# Stepwise mutation of a nanobody against a putative pre-16S rRNA nuclease

Target, a putative pre-16S rRNA nuclease from Bacteroidota: MGRIMAIDYGLKRVGLSVTDPLQIIASPLTTVAANDTLTFLQTYVKKENVEAFVVGYPTDIKDKNTPIIVAISQFIELLQRNFPDQQIFQHDERYTSKLAAASLVEGGFKKKDRRNKENLDKLSATIILQSFLSSYKRHYI

Starting nanobody, numbered sequentially along the chain: EVQLVESGGGLVQAGESLRLSCAASGSISSDSGMGWYRQPPGKQREGVAAILSPDLPRYAESVKGRFAISKANAKNTVYLQMNSLRPEDTAVYYCKVGVLFGSYWGQGTQVTVSS

Predicted starting complex, target first:
């Protein structure tokens, strides 16, 4: 049984979150530059047992030619080619940035730290992961 | 900030039972996973059991059928019932929680199982 990783893919930055090996305890991992993401993931899966990737998908964007939708779709294809042994899921990420910002306020972060895009990206990835685990709980025991 | 306080460890004979408790202070969501890790003498820390909801407990293979994890959300508390204890279950047991801004560990409680 391996970790589940959630990915909040962006044009410039990518937020990452992982579970423990029991696939229950989700927490933020890191934020990487979009151009470095494949190399980071290839290195990470050599060190850690990863069973699945969960890629956030903004279901509220209706125009599929929107740059972020195209980028996410291309990224999913890249994952499929480079990680044939991992399952790849798409998961609804509507309102993730608002929830991430609200969570930083609740957690007592300063205004400067709350506007830090890397913190927001990691929190968004963790929200995606927690939501995924809640949605799939009985189907993936 | 989240603080975790474990209790319930001790010295027992093989075949006996213990119940560990871990109370979380601070704000945690019902969507936060909680669980138990252990560090045997001279070994690395390993996952024992974790729970997201009453319907979603998970266990390491070595403890399946002997240990039971449960969560009382109203008390922000997770419990580990350890039955049929063996000398190889001897370890420091740590509580862990994952939240949106990080993960937190307890200070640990010693469990010693003698032959």
């Amino acid at each position: 049984m391996g970790r589940i990783m959630a990915i909040d893919y962006g044009l410039k930055r990518v937020g990452l979150s992982v579970t423990d090996p029991l696939q229950i305890i989700a927490s933020p991992l890191t934020t990487v530059a979009a151009n470095d993401t494949l190399t980071f993931l290839q290195t990470y899966v050599k060190k850690e047992n990863v069973e699945a990737f969960v890629v956030g998908y903004p279901t509220d964007i209706k125009d599929k030619n929107t740059p972020i939708i195209v980028a996410i779709s291309q990224f999913i294809e890249l994952l499929q080619r480079n990680f044939p042994d991992q399952q790849i899921f798409q998961h609804d990420e509507r309102y993730t940035s608002k929830l991430a910002a609200a969570s930083l306020v609740e957690g007592g972060f300063k205004k400067k730290d709350r506007r830090n895009k890397e913190n927001l990206d990691k929190l968004s990835a963790t929200i995606i992961l927690q939501s995924f685990l809640s949605s799939y709980k009985r189907h993936y025991i | 900030e989240v603080q975790l306080v474990e209790s319930g460890g001790g010295l027992v004979q093989a075949g006996e039972s213990l119940r560990l408790s871990c109370a979380a202070s601070g704000s945690i969501s019902s969507d936060s996973g909680m669980g138990w890790y252990r560090q045997p003498p001279g070994k690395q820390r390993e996952g024992v059991a974790a729970i997201l909801s009453p319907d979603l407990p998970r266990y390491a293979e070595s403890v399946k059928g002997r240990f039971a994890i449960s969560k009382a959300n109203a008390k922000n508390t997770v419990y580990l019932q350890m039955n049929s204890l063996r000398p190889e279950d001897t370890a420091v047991y740590y509580c862990k929680v994952g939240v949106l801004f990080g993960s937190y560990w307890g200070q640990g409680t010693q469990v010693t199982v003698s032959s």

All structures and outcomes here were predicted computationally, and none was measured.

## Step 1: G33Y

The binder's Gly33, in CDR1, lay lightly against target Ile24 and Ile25. Compared with the parent, here the starting nanobody, G33Y ranked far lower for predicted binding. The variant had no reliable placement on the target, perhaps because a space suited to glycine could not hold an aromatic ring.

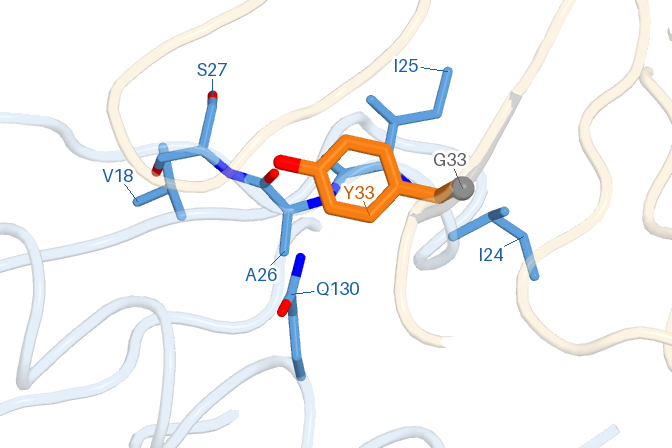
G33Y laid onto the parent's pose near target Ile24, Ile25 and Gln130, with the old side chain gray, the new one orange and target residues blue. Each close-up shows one of several predicted models, with close polar atoms joined by dashes; the text counts only contacts that most of the models share.

## Step 2: I51L, L52F and Y59E

In the binder's CDR2, Leu52 packed against target Ile24 and Leu133, while Ile51 grazed Ile24 and Tyr59 grazed Leu22. Modelled binding fell far below the parent's, and no dependable complex emerged. Phenylalanine may have crowded the leucine's site, but the three effects could not be separated.

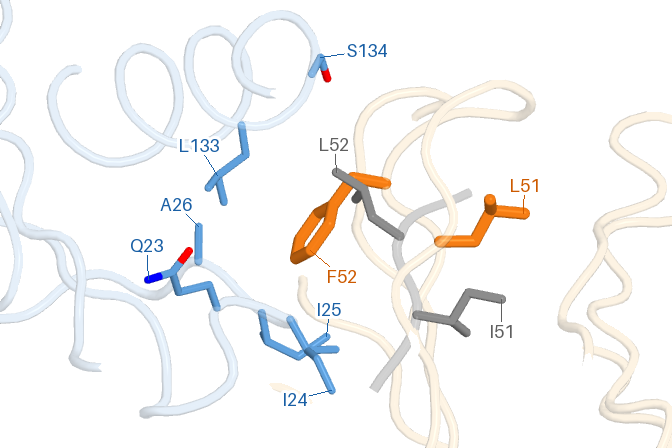
L52F and I51L near target Ile24, Ile25 and Leu133.

## Step 3: L52R

This step changed only the binder's Leu52, which rested on target Ile24 and Leu133. L52R was predicted to make the nanobody bind worse than the parent.

The arginine kept the Ile24 contact but lost Leu133. The binder's Arg58 gained packing and a backbone hydrogen bond with target Leu22, which apparently did not make up for placing a charge on a hydrophobic patch.

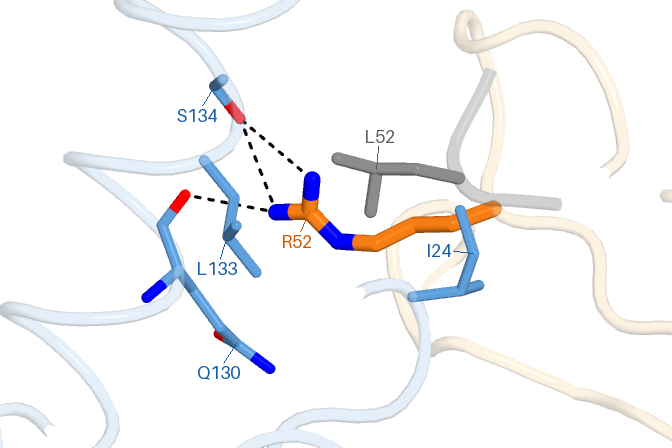
L52R with target Ile24, Gln130, Leu133 and Ser134.

## Step 4: D31H, Y59W and G98L

All three binder residues made only faint contacts: Asp31 with target Gln130 and Ser134, Tyr59 with Leu22, and CDR3's Gly98 with Ile25, Ala26 and Gln130. With these mutations in place, the binder was expected to bind far worse than the parent and could not be docked convincingly. Each added bulk, and crowding at position 98 was one possible cause.

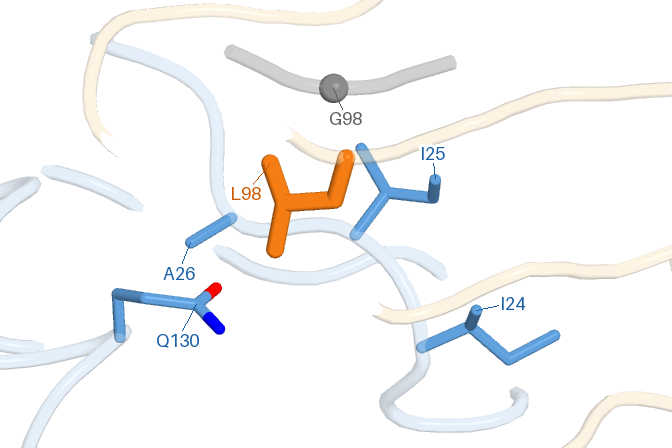
G98L with target Ile24, Ile25, Ala26 and Gln130.

## Step 5: L52D, S53G and L56V

The binder's Leu52 and Leu56 both packed against target Ile24, also reaching Leu133 and Lys137 respectively, while Ser53 had no consistent partner. Set against the parent, the variant ranked far lower for computed binding, and its position was uncertain. Charging one leucine site and shortening the other may together have undone CDR2's hydrophobic contact.

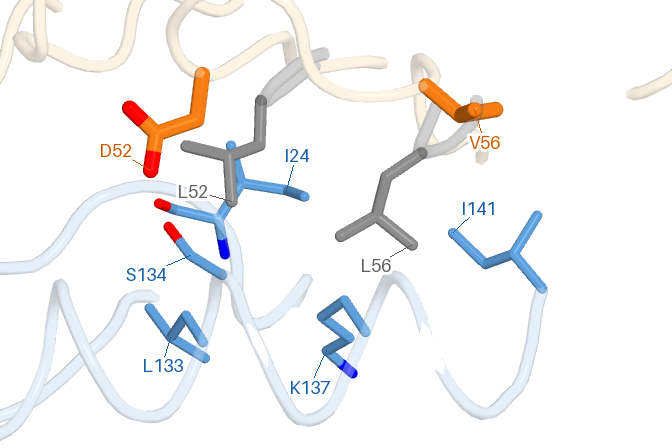
L56V and L52D near target Ile24, Leu133 and Lys137.

## Step 6: V97F

Val97, in the binder's CDR3, just brushed target Ile25. According to the model, binding dropped steeply from the parent's level, leaving no trustworthy pose. So faint a contact did not explain the loss; the larger ring may have disturbed the loop itself.

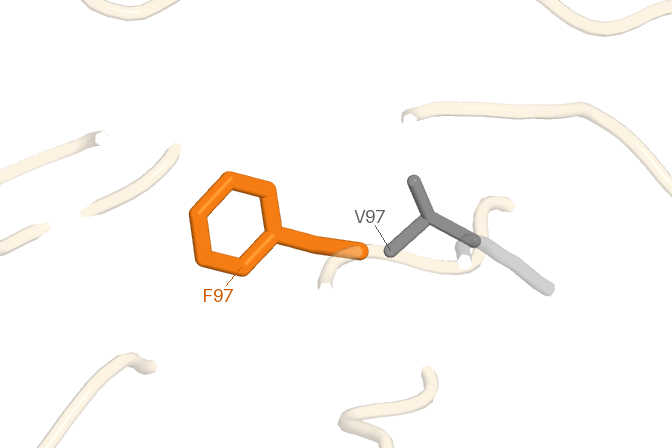
V97F, with no target residue close enough to be drawn.

## Step 7: D31R, G33S and L56T

The binder's Asp31 skimmed target Gln130 and Ser134, Gly33 skimmed Ile24 and Ile25, and Leu56 packed against Ile24 and Lys137. The mutations made the nanobody a far poorer predicted binder than the parent, with no settled orientation. The charge reversal, the loss of glycine or the smaller, polar residue at position 56 could each have contributed.

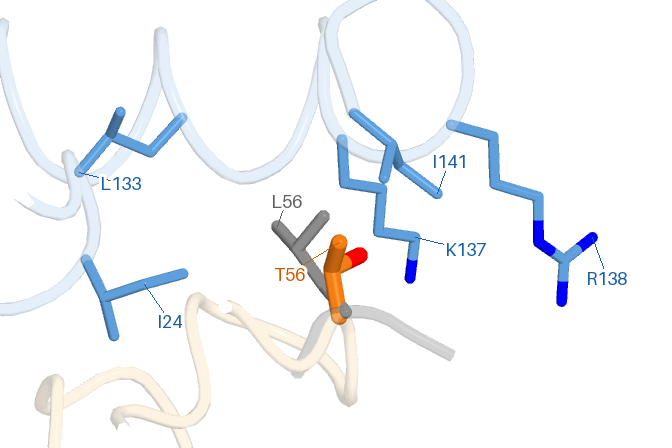
L56T laid onto the parent's pose near target Ile24, Leu133 and Lys137.

## Step 8: Y59N

The binder's Tyr59 made marginal contact with target Leu22. Carrying Y59N, the nanobody was expected to bind about as well as the parent, and the mutation was not kept.

Asparagine touched Leu22 just as lightly, and the binder's Asp31 gained packing against target Gln130. The aromatic ring therefore seemed dispensable.

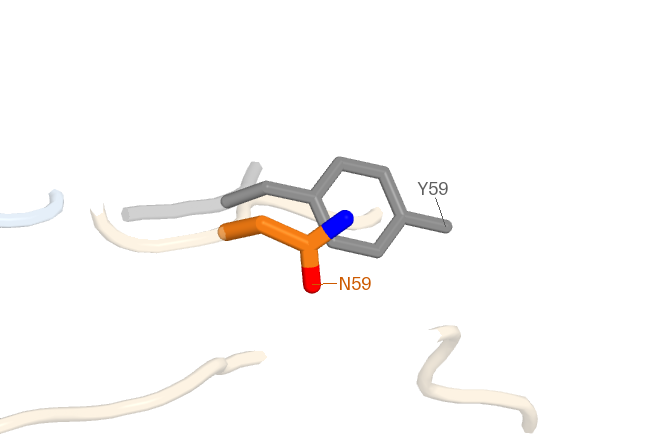
Y59N, with no target residue near enough to appear.

## Step 9: S27L, Y59L and G98L

The binder's Ser27, in CDR1, had no lasting target contact. Tyr59 grazed target Leu22, and Gly98 grazed Ile25, Ala26 and Gln130. Beside the parent, this variant ranked far lower for predicted binding and lacked a credible pose. Sharing G98L with step 4 made that mutation a suspect, although it was never tested alone.

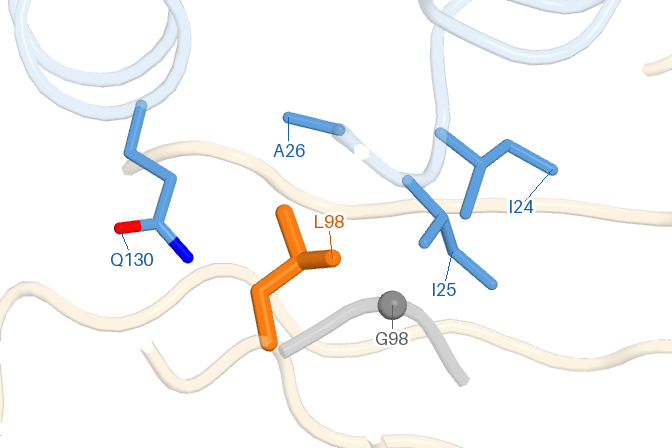
G98L beside target Ile24, Ile25, Ala26 and Gln130.

## Step 10: V99T

Val99, in the binder's CDR3, lightly touched target Ala26, Ser27, Pro28 and Thr126. Modelled binding rose above the parent's, and the V99T variant became the new parent.

Threonine kept the same light contacts, so these did not explain the gain. It preserves valine's branched shape while replacing a methyl with a hydroxyl, which may suit these partly polar surroundings.

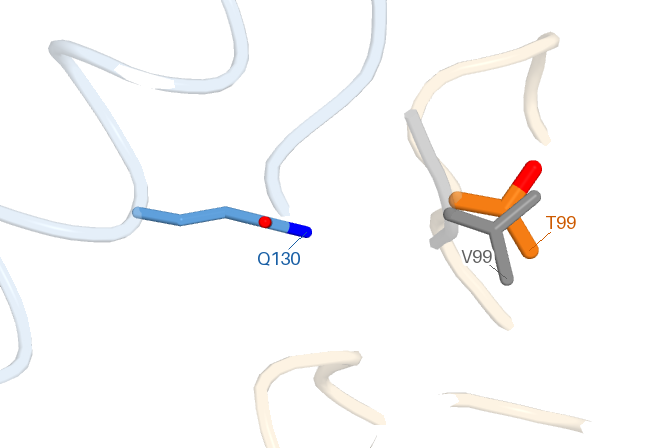
V99T with target Gln130.

## Step 11: L52R

This mutation was now made alongside Thr99, again replacing the binder leucine that packed against target Ile24 and Leu133. It was predicted to weaken binding relative to the parent.

Arg52 hydrogen-bonded to target Ser134 and the Gln130 backbone, and the binder's Arg58 to target Gln23. However, packing was lost between binder Ala50 and target Leu22, and between binder Leu56 and target Ile24. As in step 3, new hydrogen bonds seemed a poor exchange for hydrophobic fit.

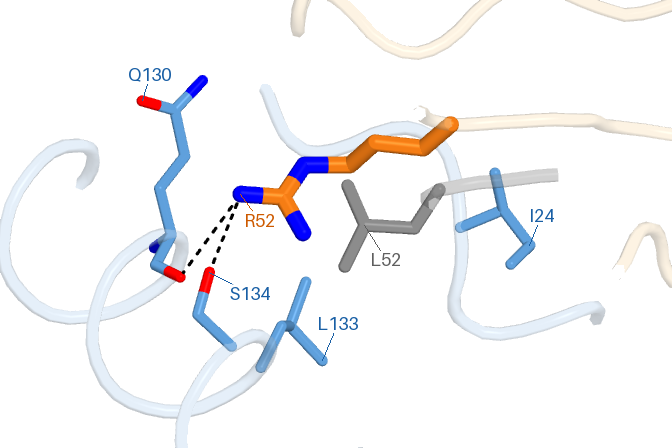
L52R among target Ile24, Gln130, Leu133 and Ser134.

## Step 12: S103Q

The binder's Ser103, in CDR3, only brushed target Ser27. With S103Q in place, expected binding roughly matched the parent's, and the mutation was left behind. Glutamine made the same slight contact, suggesting a peripheral site with room for a longer polar side chain.

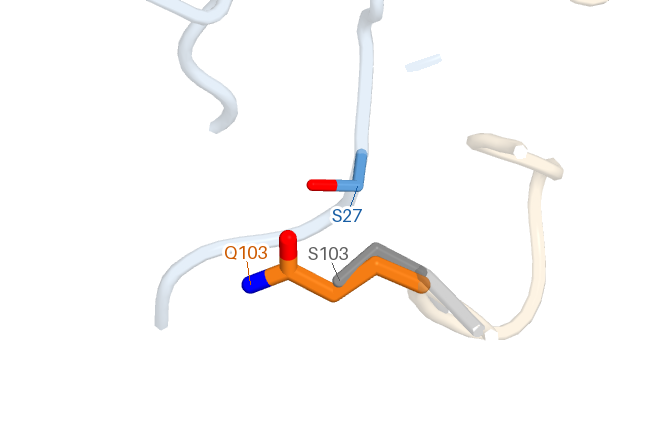
S103Q with target Ser27.

## Step 13: G33Y, R58T and F101G

The binder's Gly33 grazed target Ile24 and Ile25. Arg58 packed against target Met1 and Ile24, near the like charge of Arg138, and Phe101 against target Ser103, Leu104, Gly107, Phe109 and Leu123. The variant ranked far below the parent for computed binding and had no reliable placement. G33Y had done that alone in step 1, so the cost of removing the two large side chains remained unknown.

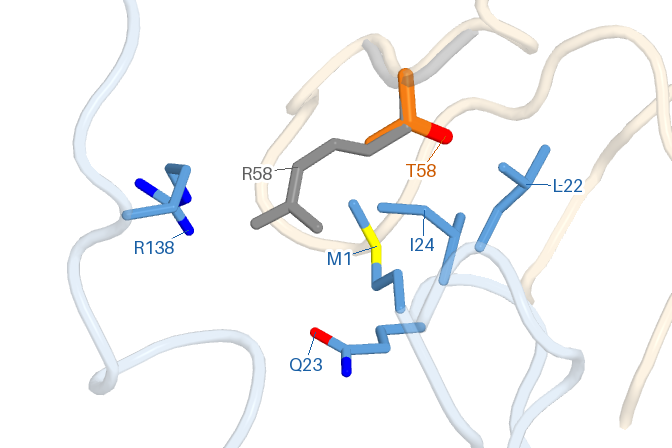
R58T laid onto the parent's pose near target Met1, Ile24 and Arg138.

## Step 14: R58E, Y59R and G98R

The binder's Arg58 lay against target Met1 and Ile24, close to Arg138. Tyr59 skimmed target Leu22, and Gly98 skimmed Ile25, Ala26, Ser27 and Gln130. In the model, binding fell far below the parent's, with no convincing complex. Any benefit of a negative charge near Arg138 may have been outweighed by lost packing or by crowding at position 98.

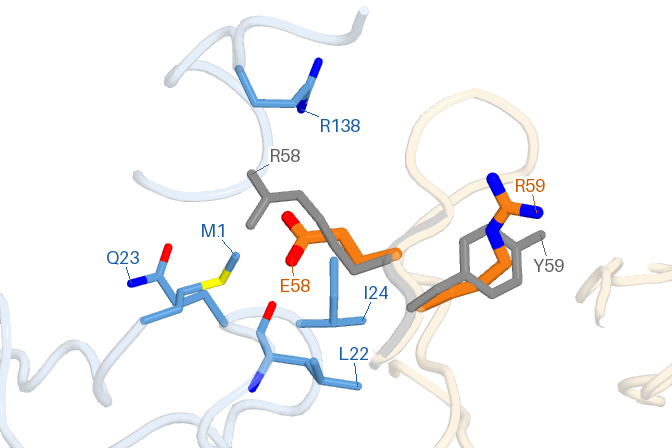
R58E and Y59R laid onto the parent's pose near target Met1, Leu22, Ile24 and Arg138.

## Step 15: L56N

In the parent, the binder's Leu56 packed against target Ile24 and Arg138. L56N was predicted to make the nanobody bind worse.

Asparagine only grazed target Ile24 and Lys137, and the binder's Phe101 lost its packing against target Gly107. A polar amide is similar to leucine in size but probably covered the hydrophobic Ile24 less well.

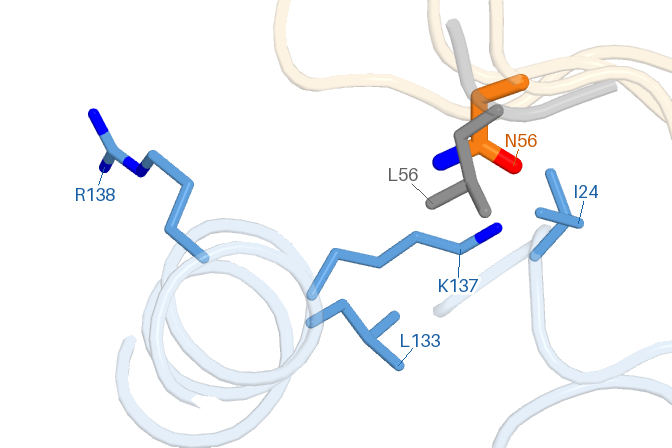
L56N with target Ile24, Leu133, Lys137 and Arg138.

## Step 16: S32D, P57T and S103E

The binder's Ser32, in CDR1, lightly touched target Gln130, CDR2's Pro57 had no regular partner, and Ser103 brushed target Ser27. With all three mutations, the nanobody was expected to bind better than the parent, which it replaced.

Asp32 hydrogen-bonded to target Gln130, while Thr57 still lacked a partner and Glu103 still brushed Ser27. The binder's framework residue Tyr37 gained a hydrogen bond to target Asp20, and its Phe101 lost packing against target Ser103. A carboxylate accepts hydrogen bonds well from a glutamine amide, so the new bonds may have helped, but no single mutation could be credited.

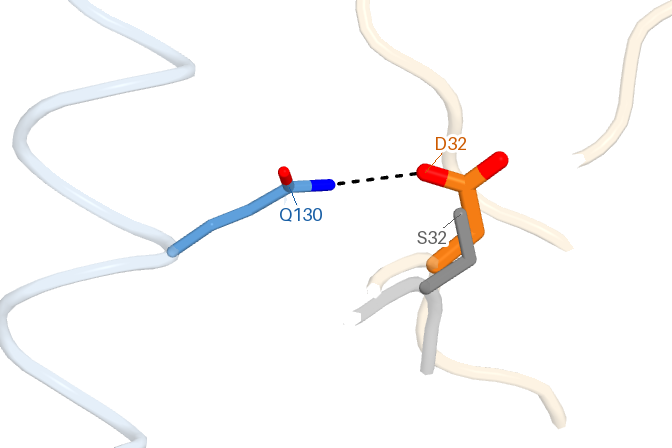
S32D with target Gln130.

## Step 17: D31P, G98T and L100V

The binder's Asp31 now formed a backbone hydrogen bond with target Gln130. Gly98 grazed target Ile25, Ala26, Ser27 and Gln130, and Leu100 packed against Leu123, Thr126 and Ile127. Judged against the parent, the variant ranked far lower for predicted binding, and its pose was unreliable. Proline restricts the backbone, threonine adds bulk and valine shortens a hydrophobic contact, so any of them could have been responsible.

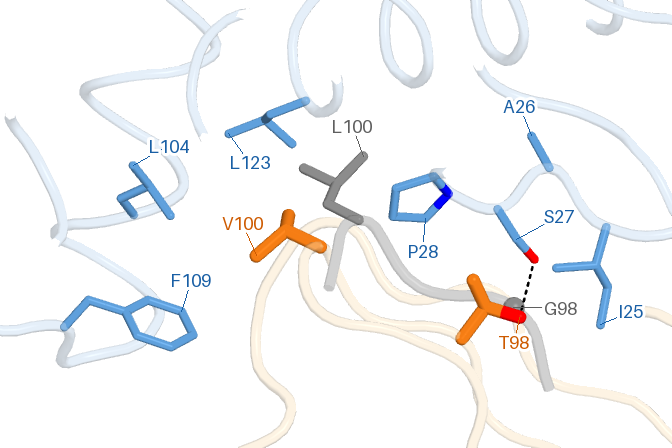
L100V and G98T near target Ile25, Ala26, Pro28 and Leu123.

## The final design

The best design came from step 16 and carried S32D, P57T, V99T and S103E. It ranked far above the starting nanobody for predicted binding, with a confidently modelled interface.

Final sequence: EVQLVESGGGLVQAGESLRLSCAASGSISSDDGMGWYRQPPGKQREGVAAILSPDLTRYAESVKGRFAISKANAKNTVYLQMNSLRPEDTAVYYCKVGTLFGEYWGQGTQVTVSS

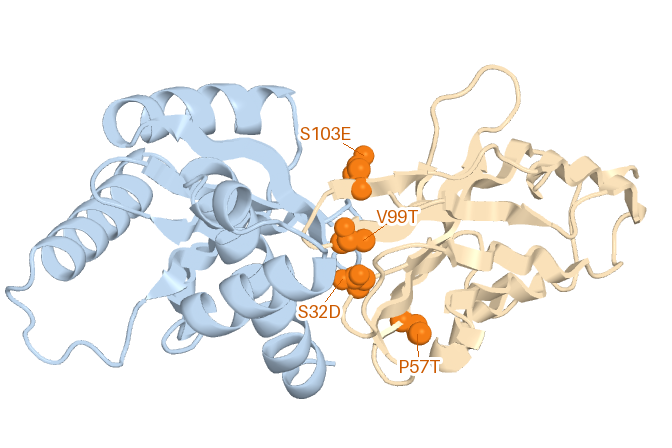
The whole final complex, with the target pale blue, the binder pale orange and the side chains that differ from the start as orange spheres.

## What this target wants from a binder

The predictions favored hydrophobic cover for the target's Leu22, Ile24 and Ile25 loop and for helical Leu133, supplied by the binder's Ala50, Leu52 and Leu56 and the long side chains of Arg58 and Lys96. Leucine was preferred over arginine at position 52 and over asparagine at 56. The binder's Leu100 and Phe101 covered a second patch around target Phe109, Leu123, Thr126 and Ile127, though neither was mutated alone.

Around these patches, the favored design offered hydrogen-bond partners: Asp32 and the Asp31 backbone for target Gln130, and Tyr37 for target Asp20. Threonine was preferred to valine at binder position 99, while positions 59 and 103 tolerated polar replacements.

The predictions argued against large aromatic residues at binder positions 33 and 97. Every variant that replaced Gly33 or Gly98 ranked far lower, although Gly98 only ever changed alongside other residues. Keeping both glycines and the hydrophobic contacts, with modest polar changes nearby, was the approach the predictions favored.